# Designing an antibody Fv against a BolA family protein, edit by edit

The target was a BolA family transcriptional regulator from Gammaproteobacteria, possibly a single domain of it.

Target sequence: MRPNELKSLLETAFPGARIEVASPDDVHFQAVVVAETFAGQATLARHRMVYAALGKRMGGEVHALSLRTLTPAEAEGG

Starting Fv: VH: EVKLVESGGGLVKPGGSLKLSCAASGFSFSSHSMSWVRQTADKRLEWVASILRLGYTLYSGSVKGRFTISRDIARNILYLQMSSLRSEDTAMYYCARDAFFGWYFDHWGQGTLVTVSS VL: DVVVTQTPLSLPVSLGDQASISCRSSEVFDDYYDFASLEWYLQKPGQSPKLLIYKVSNRAPGVPDRFSGSGSGTDFTLKISRVEAEDLGVYYCFDRTSVPYKFGGGTKLEIK

Backbone model:
């Protein structure tokens, strides 16, 4: 999986979200997802929303994913 | 060699303002998230604020609305603008860098002391 | 907010002893796809903190293999298999899973 592919998948799953993806090797990823839909959700629930959006790709094409899931109120600027 | 050097600490009265600086060398802020972490006299560590690679800012609840983290990428200087200071803000303020690929502090400065006292 | 509880507050040891430090977070981590963002730092007297362990169990570069981190869920442990004089100082765990990020209260490792 290329970083830009993962970014595009997340943008489709979280319309209007701000998304940053980095990977040194196209199998280990870091993603920052800033989305209003995370408001009122605990971090575990937010991460599960991201995993659900990736579906079968988790554990396969996306071997490891470190997440930072934030609301616009939690992450200012950009 | 990575270096982080904090400055701008000092004595200030409650309700006052102070601006801290962290001069960084050996890397670019465009590649690394940066944070301020403070240590009180009882040796407790508290995360204060972070600025991510793309410029998003995060704040602890105790400082949100009073402190502003910012950076000058061209000069490689991180700032902490502190206002409405309280005695509870008295601490040694450290600048810390996150690793390039990772969220963990791989380098810390020496700290600069802020004392908020009448 | 997340509460991070570190125990013990003080850990007196003899050189060569095994030492164990606990960190408990009030927030449960799901480690199936996303390993907990729990770090360990050592602050020696008169110095800034230094990274020992990141993401629960990964040693930072240059950290001896006598240091090991483990844990899942809410409970995490730093172990030192044989304490040396250079290991003395205050140990902090740091949980950055959720904003606001939280340090543990610290554990002072000191000679009996």
């Amino acid at each position: 999986m290329r970083p830009n592919e993962l970014k595009s998948l997340l943008e489709t799953a979280f319309p209007g979200a701000r998304i940053e993806v980095a990977s040194p090797d196209d199998v280990h990823f870091q993603a920052v997802v800033v989305a209003e839909t995370f408001a009122g959700q605990a971090t575990l629930a937010r991460h599960r929303m991201v995993y659900a959006a990736l579906g079968k790709r988790m554990g396969g094409e996306v071997h490891a994913l470190s997440l930072r899931t934030l609301t616009p109120a939690e992450a200012e600027g950009g | 060699e990575v270096k982080l050097v904090e400055s701008g600490g000092g004595l200030v009265k409650p309700g006052g303002s102070l601006k801290l600086s962290c001069a960084a060398s050996g890397f670019s802020f465009s590649s690394h998230s940066m944070s301020w972490v403070r240590q009180t006299a009882d040796k407790r560590l508290e995360w204060v604020a972070s600025i991510l690679r793309l410029g998003y800012t995060l704040y602890s609840g105790s400082v949100k609305g009073r402190f502003t983290i910012s950076r000058d990428i061209a000069r490689n200087i991180l700032y902490l603008q502190m206002s409405s200071l309280r005695s509870e803000d008295t601490a040694m303020y450290y600048c810390a860098r996150d690793a390039f690929f990772g969220w963990y502090f791989d380098h810390w400065g020496q700290g600069t002391l802020v004392t908020v006292s009448s | 907010d997340v509460v991070v509880t570190q125990t013990p507050l003080s850990l007196p040891v003899s050189l060569g002893d095994q030492a164990s430090i606990s960190c408990r977070s009030s927030e449960v981590f799901d480690d199936y796809y996303d390993f907990a963002s729990l770090e360990w730092y050592l602050q020696k007297p008169g110095q800034s903190p230094k990274l020992l362990i990141y993401k629960v169990s990964n040693r930072a570069p240059g950290v001896p293999d006598r240091f090991s981190g483990s844990g899942s869920g809410t409970d995490f442990t730093l172990k030192i298999s044989r304490v040396e004089a250079e290991d003395l100082g205050v140990y902090y765990c740091f949980d950055r899973t959720s904003v606001p990020y939280k340090f543990g209260g610290g554990t002072k490792l000191e000679i009996k």

The site covered a face of β-strands, including E20, Q30 and S66 to L70, a helix carrying T43, L44 and Y51, and the C-terminal tail from A73 to G78. Binder residues carry H: for the heavy chain or L: for the light chain, numbered sequentially along each chain rather than by an antibody scheme. Unprefixed residues belong to the target.

All structures and binding outcomes here were computed, and none was measured. Each variant added one edit to the running best, initially the starting Fv.

## 1. H:W103→Y

H:W103, in CDR-H3, lay across Q30, S66, L67 and R68 on the target's strands. According to the prediction, the variant bound far worse than the running best, and the edit was dropped. The complex could not be modelled reliably, so there were no new contacts to read. Tyrosine is aromatic too, but this patch probably needed the broader surface of the indole.

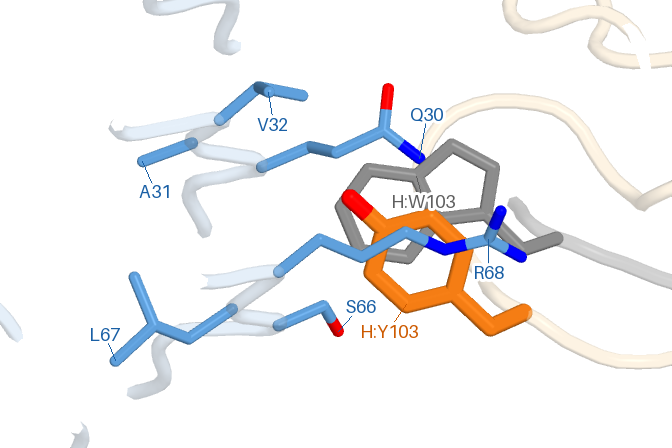
H:W103→Y near Q30 and S66 to R68, with the old side chain in gray, the new one in orange and target residues in blue. Dashes in these pictures mark polar contacts in a single prediction; the text goes by what most predictions agree on, which may be fewer bonds.

## 2. H:Y56→H

H:Y56, in CDR-H2, hydrogen-bonded to R18 and nestled among R18, V34, A75, G77 and G78. This CDR-H2 edit greatly weakened predicted binding and was not kept. No trustworthy binding arrangement emerged. Histidine's smaller, more polar ring plausibly could not fill the space between the strands and the tail.

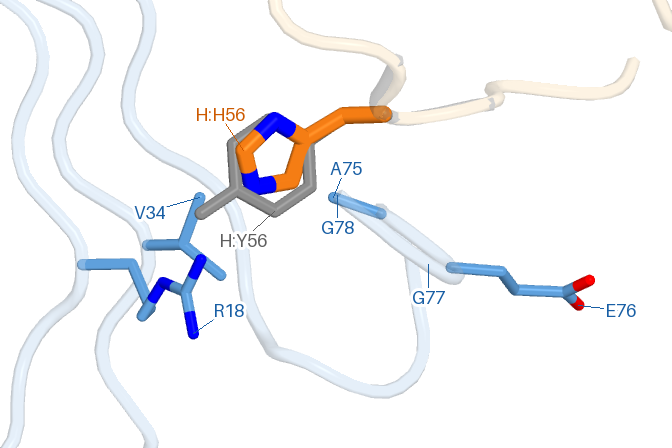
H:Y56→H laid onto the earlier design's pose, with R18, V34 and A75 to G78.

## 3. H:L54→H

H:L54, also in CDR-H2, rested against E20. Predicted affinity after the edit stood far below that of the running best, so leucine stayed. Again the placement of the Fv was uncertain. One modest contact hardly explains such a loss, though the leucine may also have supported the loop's shape.

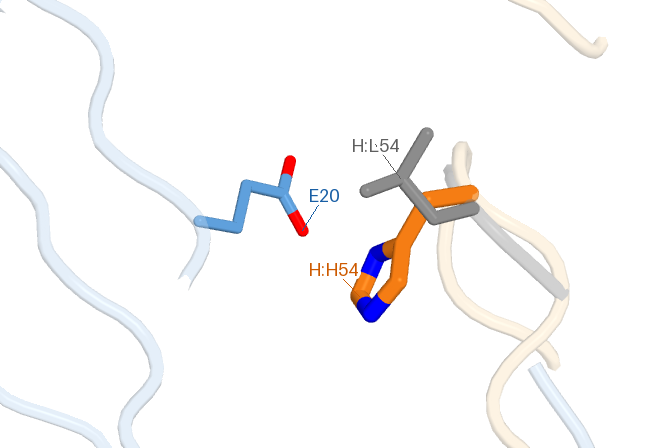
H:L54→H laid onto the earlier design's pose, beside E20.

## 4. H:F101→P

H:F101, in CDR-H3, leaned on P24, F29 and Q30. Following the edit, the modelled complex showed improved binding, and this became the running best.

Proline kept the P24 contact, and its backbone hydrogen-bonded to Q30. H:R53 also bonded to Q30 and H:F100 settled against A22 and S23, while a salt bridge from L:D30 to R48 disappeared. Proline restricts the backbone, so it likely held the loop in a shape that suited these neighbours.

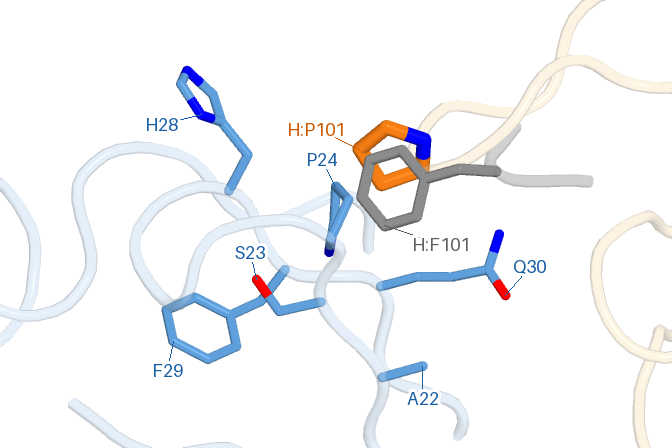
H:F101→P with A22 to P24 and H28 to Q30.

## 5. L:V99→L

L:V99, in CDR-L3, only grazed L70. With leucine there, predicted affinity increased relative to the running best, and the edit was carried forward.

Leucine made proper contact with L70 and reached E74. The L:D30 salt bridge to R48 returned, while L:T97 left T43. The extra carbon probably let a nonpolar side chain span a gap that valine left open.

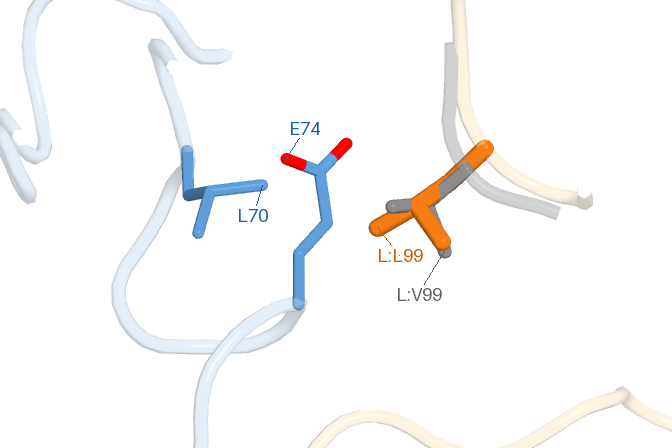
L:V99→L with L70 and E74.

## 6. L:S98→V

L:S98, next door in CDR-L3, hydrogen-bonded to T43 on the helix. The takeaway was that predicted binding deteriorated sharply, so serine stayed.

Valine still touched T43 but had no hydroxyl to bond with it, and the framework residue H:K64 lost its hydrogen bond to the A73 backbone. Nonpolar contact was apparently a poor substitute for a polar partner here.

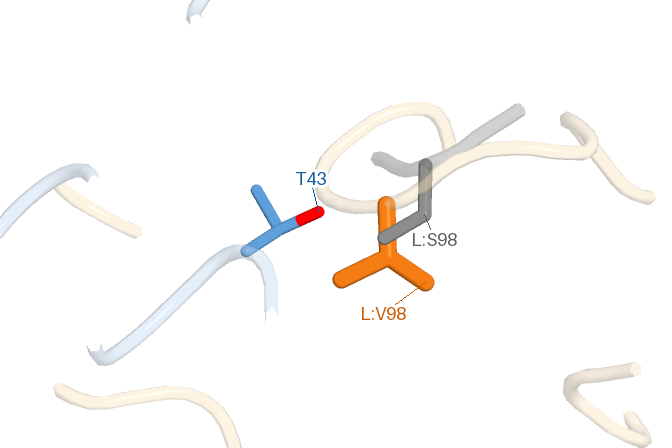
L:S98→V beside T43.

## 7. H:T57→S

H:T57, in CDR-H2, formed a backbone-to-backbone hydrogen bond with E76 in the tail. The variant was predicted to bind about as well as the running best, which stayed unchanged.

Serine made the same bond. Since the contact ran through the main chain, threonine's methyl group probably contributed little.

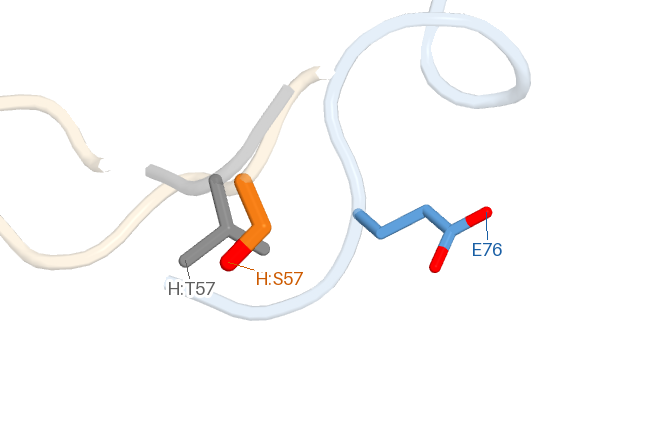
H:T57→S beside E76.

## 8. H:R53→F

H:R53, in CDR-H2, formed a salt bridge with E20. Putting phenylalanine in this loop position greatly weakened modelled binding, and the edit was discarded.

The ring lay against E20, A22, Q30 and V32, and the backbone hydrogen bond to Q30 passed from H:P101 to H:G102. The broader contact apparently did not make up for leaving the E20 carboxylate without its positive partner.

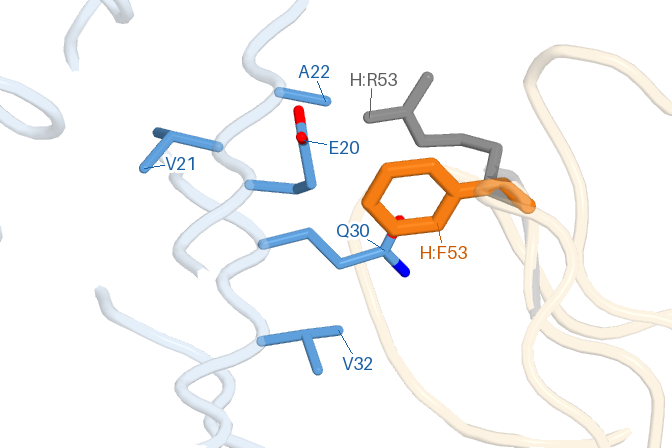
H:R53→F with E20 to A22, Q30 and V32.

## 9. L:R96→D

L:R96, in CDR-L3, sat close to R68, placing like charges together. Computed affinity after the edit stood roughly level with that of the running best, so arginine was retained.

Aspartate formed a salt bridge and a backbone hydrogen bond with R68. Elsewhere, L:D31 met Y51, L:Y33 met G59 and L:K55 bonded to S66. However, L:F35 came away from L44 and H47, and the L:D30 salt bridge to R48 broke. These gains and losses may have cancelled, a reminder that fixing one charge pair can shift the contacts around it.

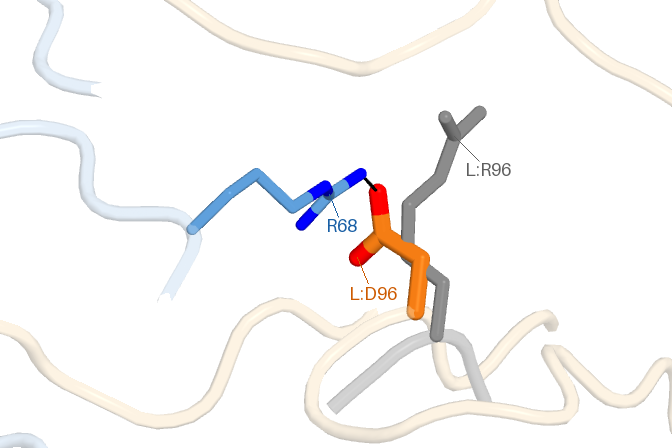
L:R96→D beside R68.

## 10. L:F35→N

L:F35, in CDR-L1, lay against T43, L44 and H47 on the helix. Following the edit, the complex showed improved predicted binding and became the running best.

Asparagine hydrogen-bonded to Y51 and to the backbone of L65 and L67. Meanwhile L:F29 took over the T43, L44 and H47 patch, although the L:D30 salt bridge to R48 was lost. An amide can both donate and accept hydrogen bonds, which suits exposed strand backbone. The likely benefit was that the loop gained these bonds while still covering the helix with an aromatic ring.

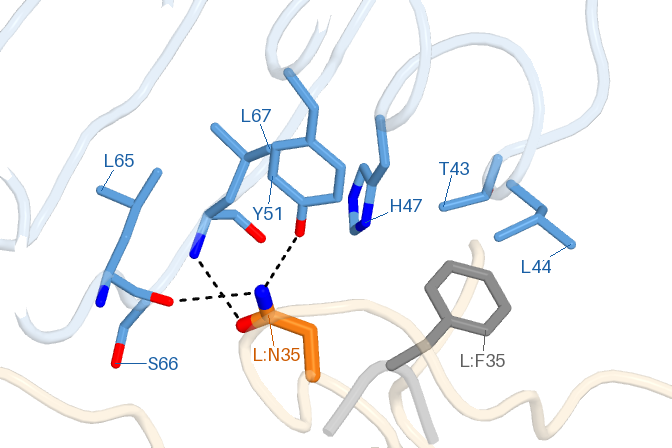
L:F35→N with T43, L44, H47, Y51 and L65 to L67.

## 11. L:Y101→K

L:Y101, in CDR-L3, hydrogen-bonded to R68. With lysine there, predicted affinity fell steeply relative to the running best, and the edit was dropped.

Lysine put a positive charge next to R68, while H:Y56 lost contact with A75 and L:F29 with T43. Trading a hydrogen bond for repulsion probably did the damage, especially with L:R96 already nearby.

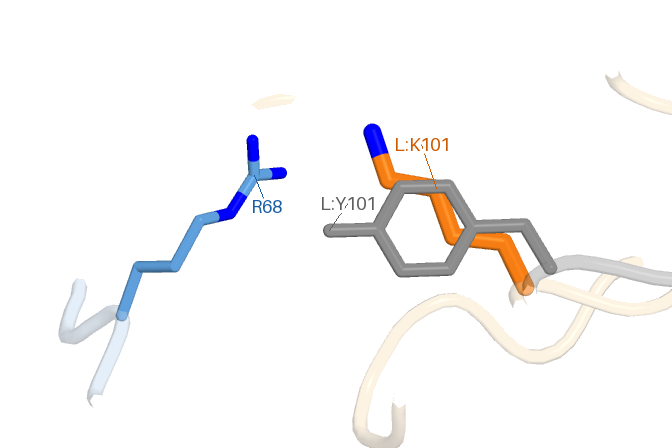
L:Y101→K beside R68.

## 12. L:L99→S

L:L99, introduced in variant 5, rested against E74 in the running best. Here the takeaway was a large deterioration in predicted binding, so leucine stayed.

Serine made no lasting contact with the target, and L:D31 lost a hydrogen bond to H47. Together with the earlier valine, this suggested that the position needed a side chain with enough reach and nonpolar surface.

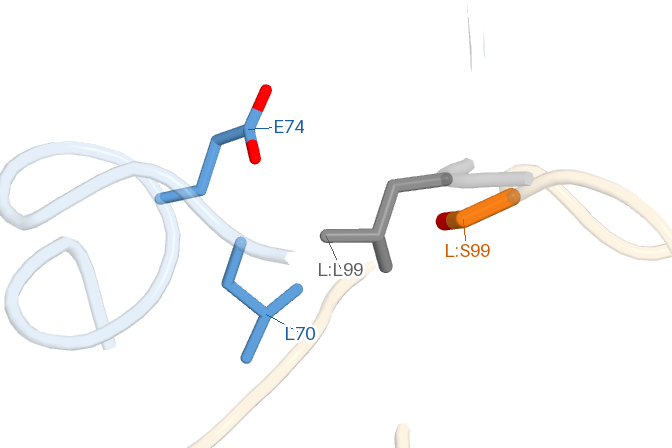
L:L99→S with L70 and E74.

## 13. H:P101→G

H:P101 touched P24 and H28, and its backbone hydrogen-bonded to Q30. According to the prediction, the glycine variant bound far worse than the running best, and proline was kept.

Glycine only brushed P24 and Q30. The backbone bond shifted to H:G102, and H:F100 lost contact with Q30. The benefit in variant 4 was therefore unlikely to have come just from removing bulk. Proline's compact ring and stiffness probably both mattered.

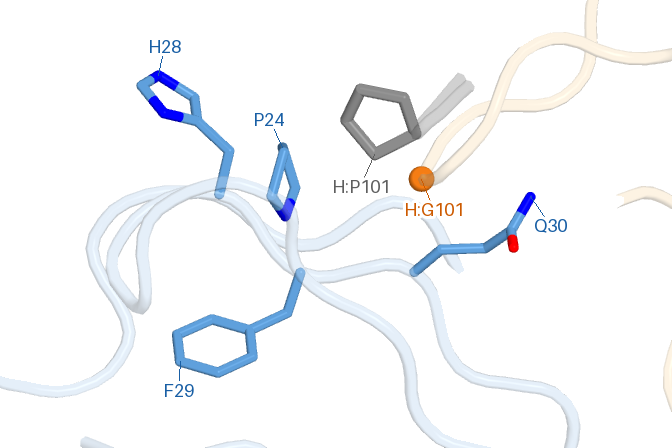
H:P101→G with P24 and H28 to Q30.

## 14. H:Y56→K

H:Y56 still sat among R18, V34, A75, G77 and G78. This CDR-H2 substitution severely weakened predicted binding and was not adopted.

The model gave no dependable arrangement for the complex. Lysine lacks a flat ring and would bring positive charge near R18, either of which could have hurt.

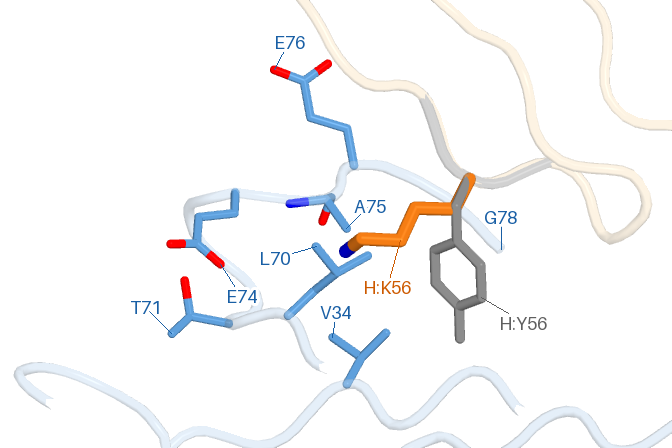
H:Y56→K laid onto the earlier design's pose, with V34, L70, T71, E74 to E76 and G78.

## 15. H:W103→L

H:W103 now covered V32 as well as Q30, S66, L67 and R68. Predicted affinity after the edit stood far below that of the running best, so tryptophan stayed.

Leucine kept Q30, S66 and R68 but missed V32 and L67. R68 picked up contact with H:L52 and a salt bridge with H:D98, yet lost its hydrogen bond to L:Y101. The bond from L:D31 to H47 also went. As with tyrosine, a smaller side chain seemed unable to cover this stretch of sheet.

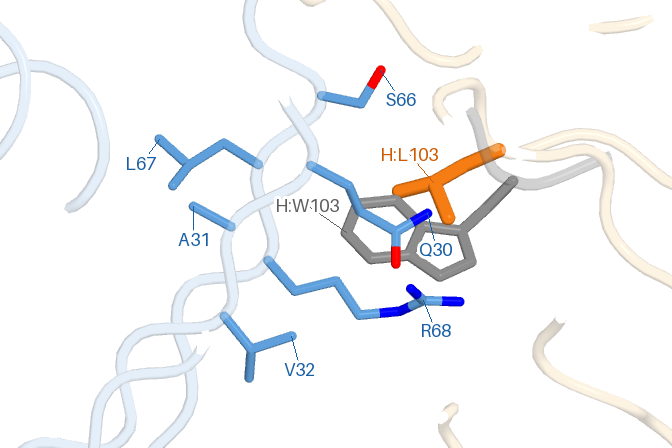
H:W103→L with Q30 to V32 and S66 to R68.

## 16. H:Y56→R

This edit again replaced the tyrosine lying between R18, V34 and the tail. Following it, the complex showed badly impaired predicted binding, and the running best was unchanged.

The binding geometry was too uncertain to interpret. Histidine, lysine and arginine had all fared poorly, which suggested a need for a large, uncharged aromatic ring that even arginine's flat guanidinium could not meet.

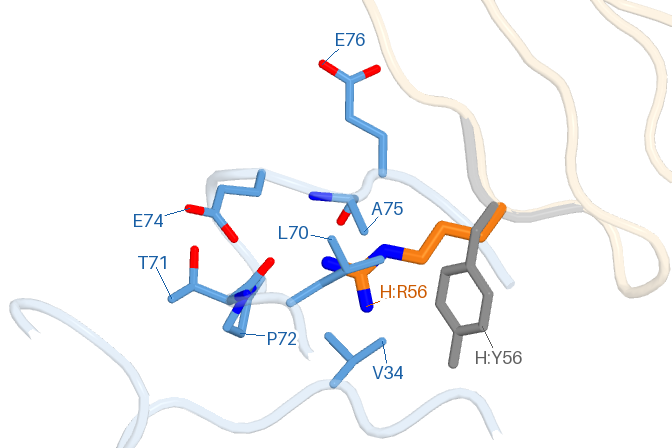
H:Y56→R laid onto the earlier design's pose, with V34, L70 to P72 and E74 to E76.

## 17. H:L52→A

H:L52, in CDR-H2, touched V32. With alanine there, predicted affinity decreased relative to the running best, and the edit was set aside.

Alanine had no persistent target contact. H:Y56 moved away from R18 and V34 to meet V32 and L70 and hydrogen-bond to R68. The tyrosine seemed to slide into the vacated space, so leucine probably both covered V32 and held that ring in position.

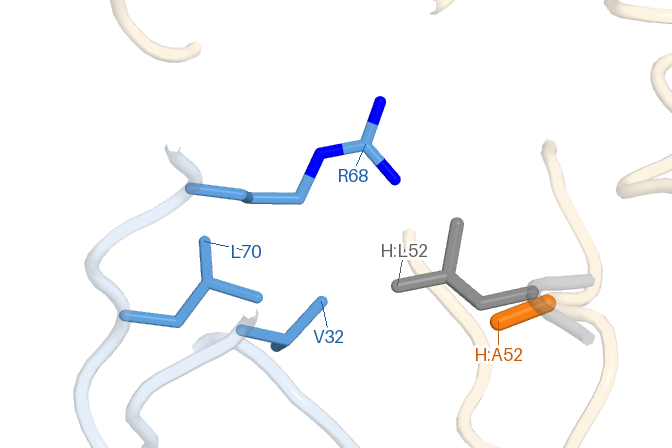
H:L52→A with V32, R68 and L70.

## 18. H:F100→T

H:F100, in CDR-H3, spread over A22, S23, P24 and Q30. The takeaway was that predicted binding deteriorated, so phenylalanine stayed.

Threonine kept only P24. H:R53 gained contact with A22, and H:P101 with F29 and Q30, but these neighbours apparently could not fully replace the broad ring.

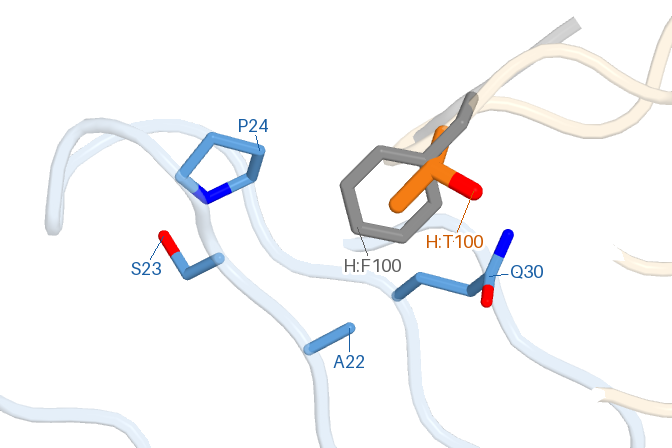
H:F100→T with A22 to P24 and Q30.

## The best design

The overall best carried H:F101→P, L:V99→L and L:F35→N. It was predicted to bind far better than the starting Fv, and its interface was modelled with confidence.

Final Fv: VH: EVKLVESGGGLVKPGGSLKLSCAASGFSFSSHSMSWVRQTADKRLEWVASILRLGYTLYSGSVKGRFTISRDIARNILYLQMSSLRSEDTAMYYCARDAFPGWYFDHWGQGTLVTVSS VL: DVVVTQTPLSLPVSLGDQASISCRSSEVFDDYYDNASLEWYLQKPGQSPKLLIYKVSNRAPGVPDRFSGSGSGTDFTLKISRVEAEDLGVYYCFDRTSLPYKFGGGTKLEIK

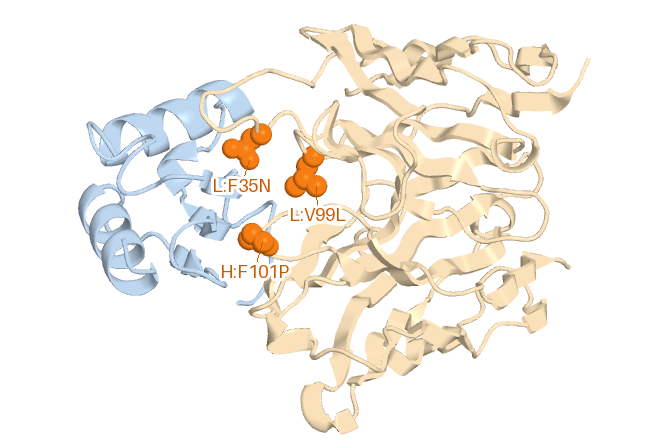
The whole final complex, with the target in pale blue, the binder in pale orange and side chains that differ from the start as orange spheres.

## What this target wants from a binder

On the strands and tail, the predictions favored broad rings: H:W103 across Q30, V32 and S66 to R68, H:Y56 between R18, V34 and the tail, and H:F100 over A22 to P24. Proline at H:101 was preferred to phenylalanine or glycine. Leucine suited H:52 against V32, H:54 beside E20 and L:99 reaching E74.

They also favored specific polar partners: positive H:R53 for E20, the L:S98 hydroxyl for T43, L:Y101 for R68, and the L:N35 amide for Y51 and the L65 and L67 backbone, with L:F29 covering the helix. There was some latitude at H:57, where serine preserved the backbone bond to E76, and at L:96, where reversing the charge made little predicted difference.

The edits to avoid, going by these predictions, were shrinking the large rings or the leucines at H:52 and L:99, putting basic residues at H:56 or L:101, and replacing the polar partners of E20 or T43 with nonpolar side chains.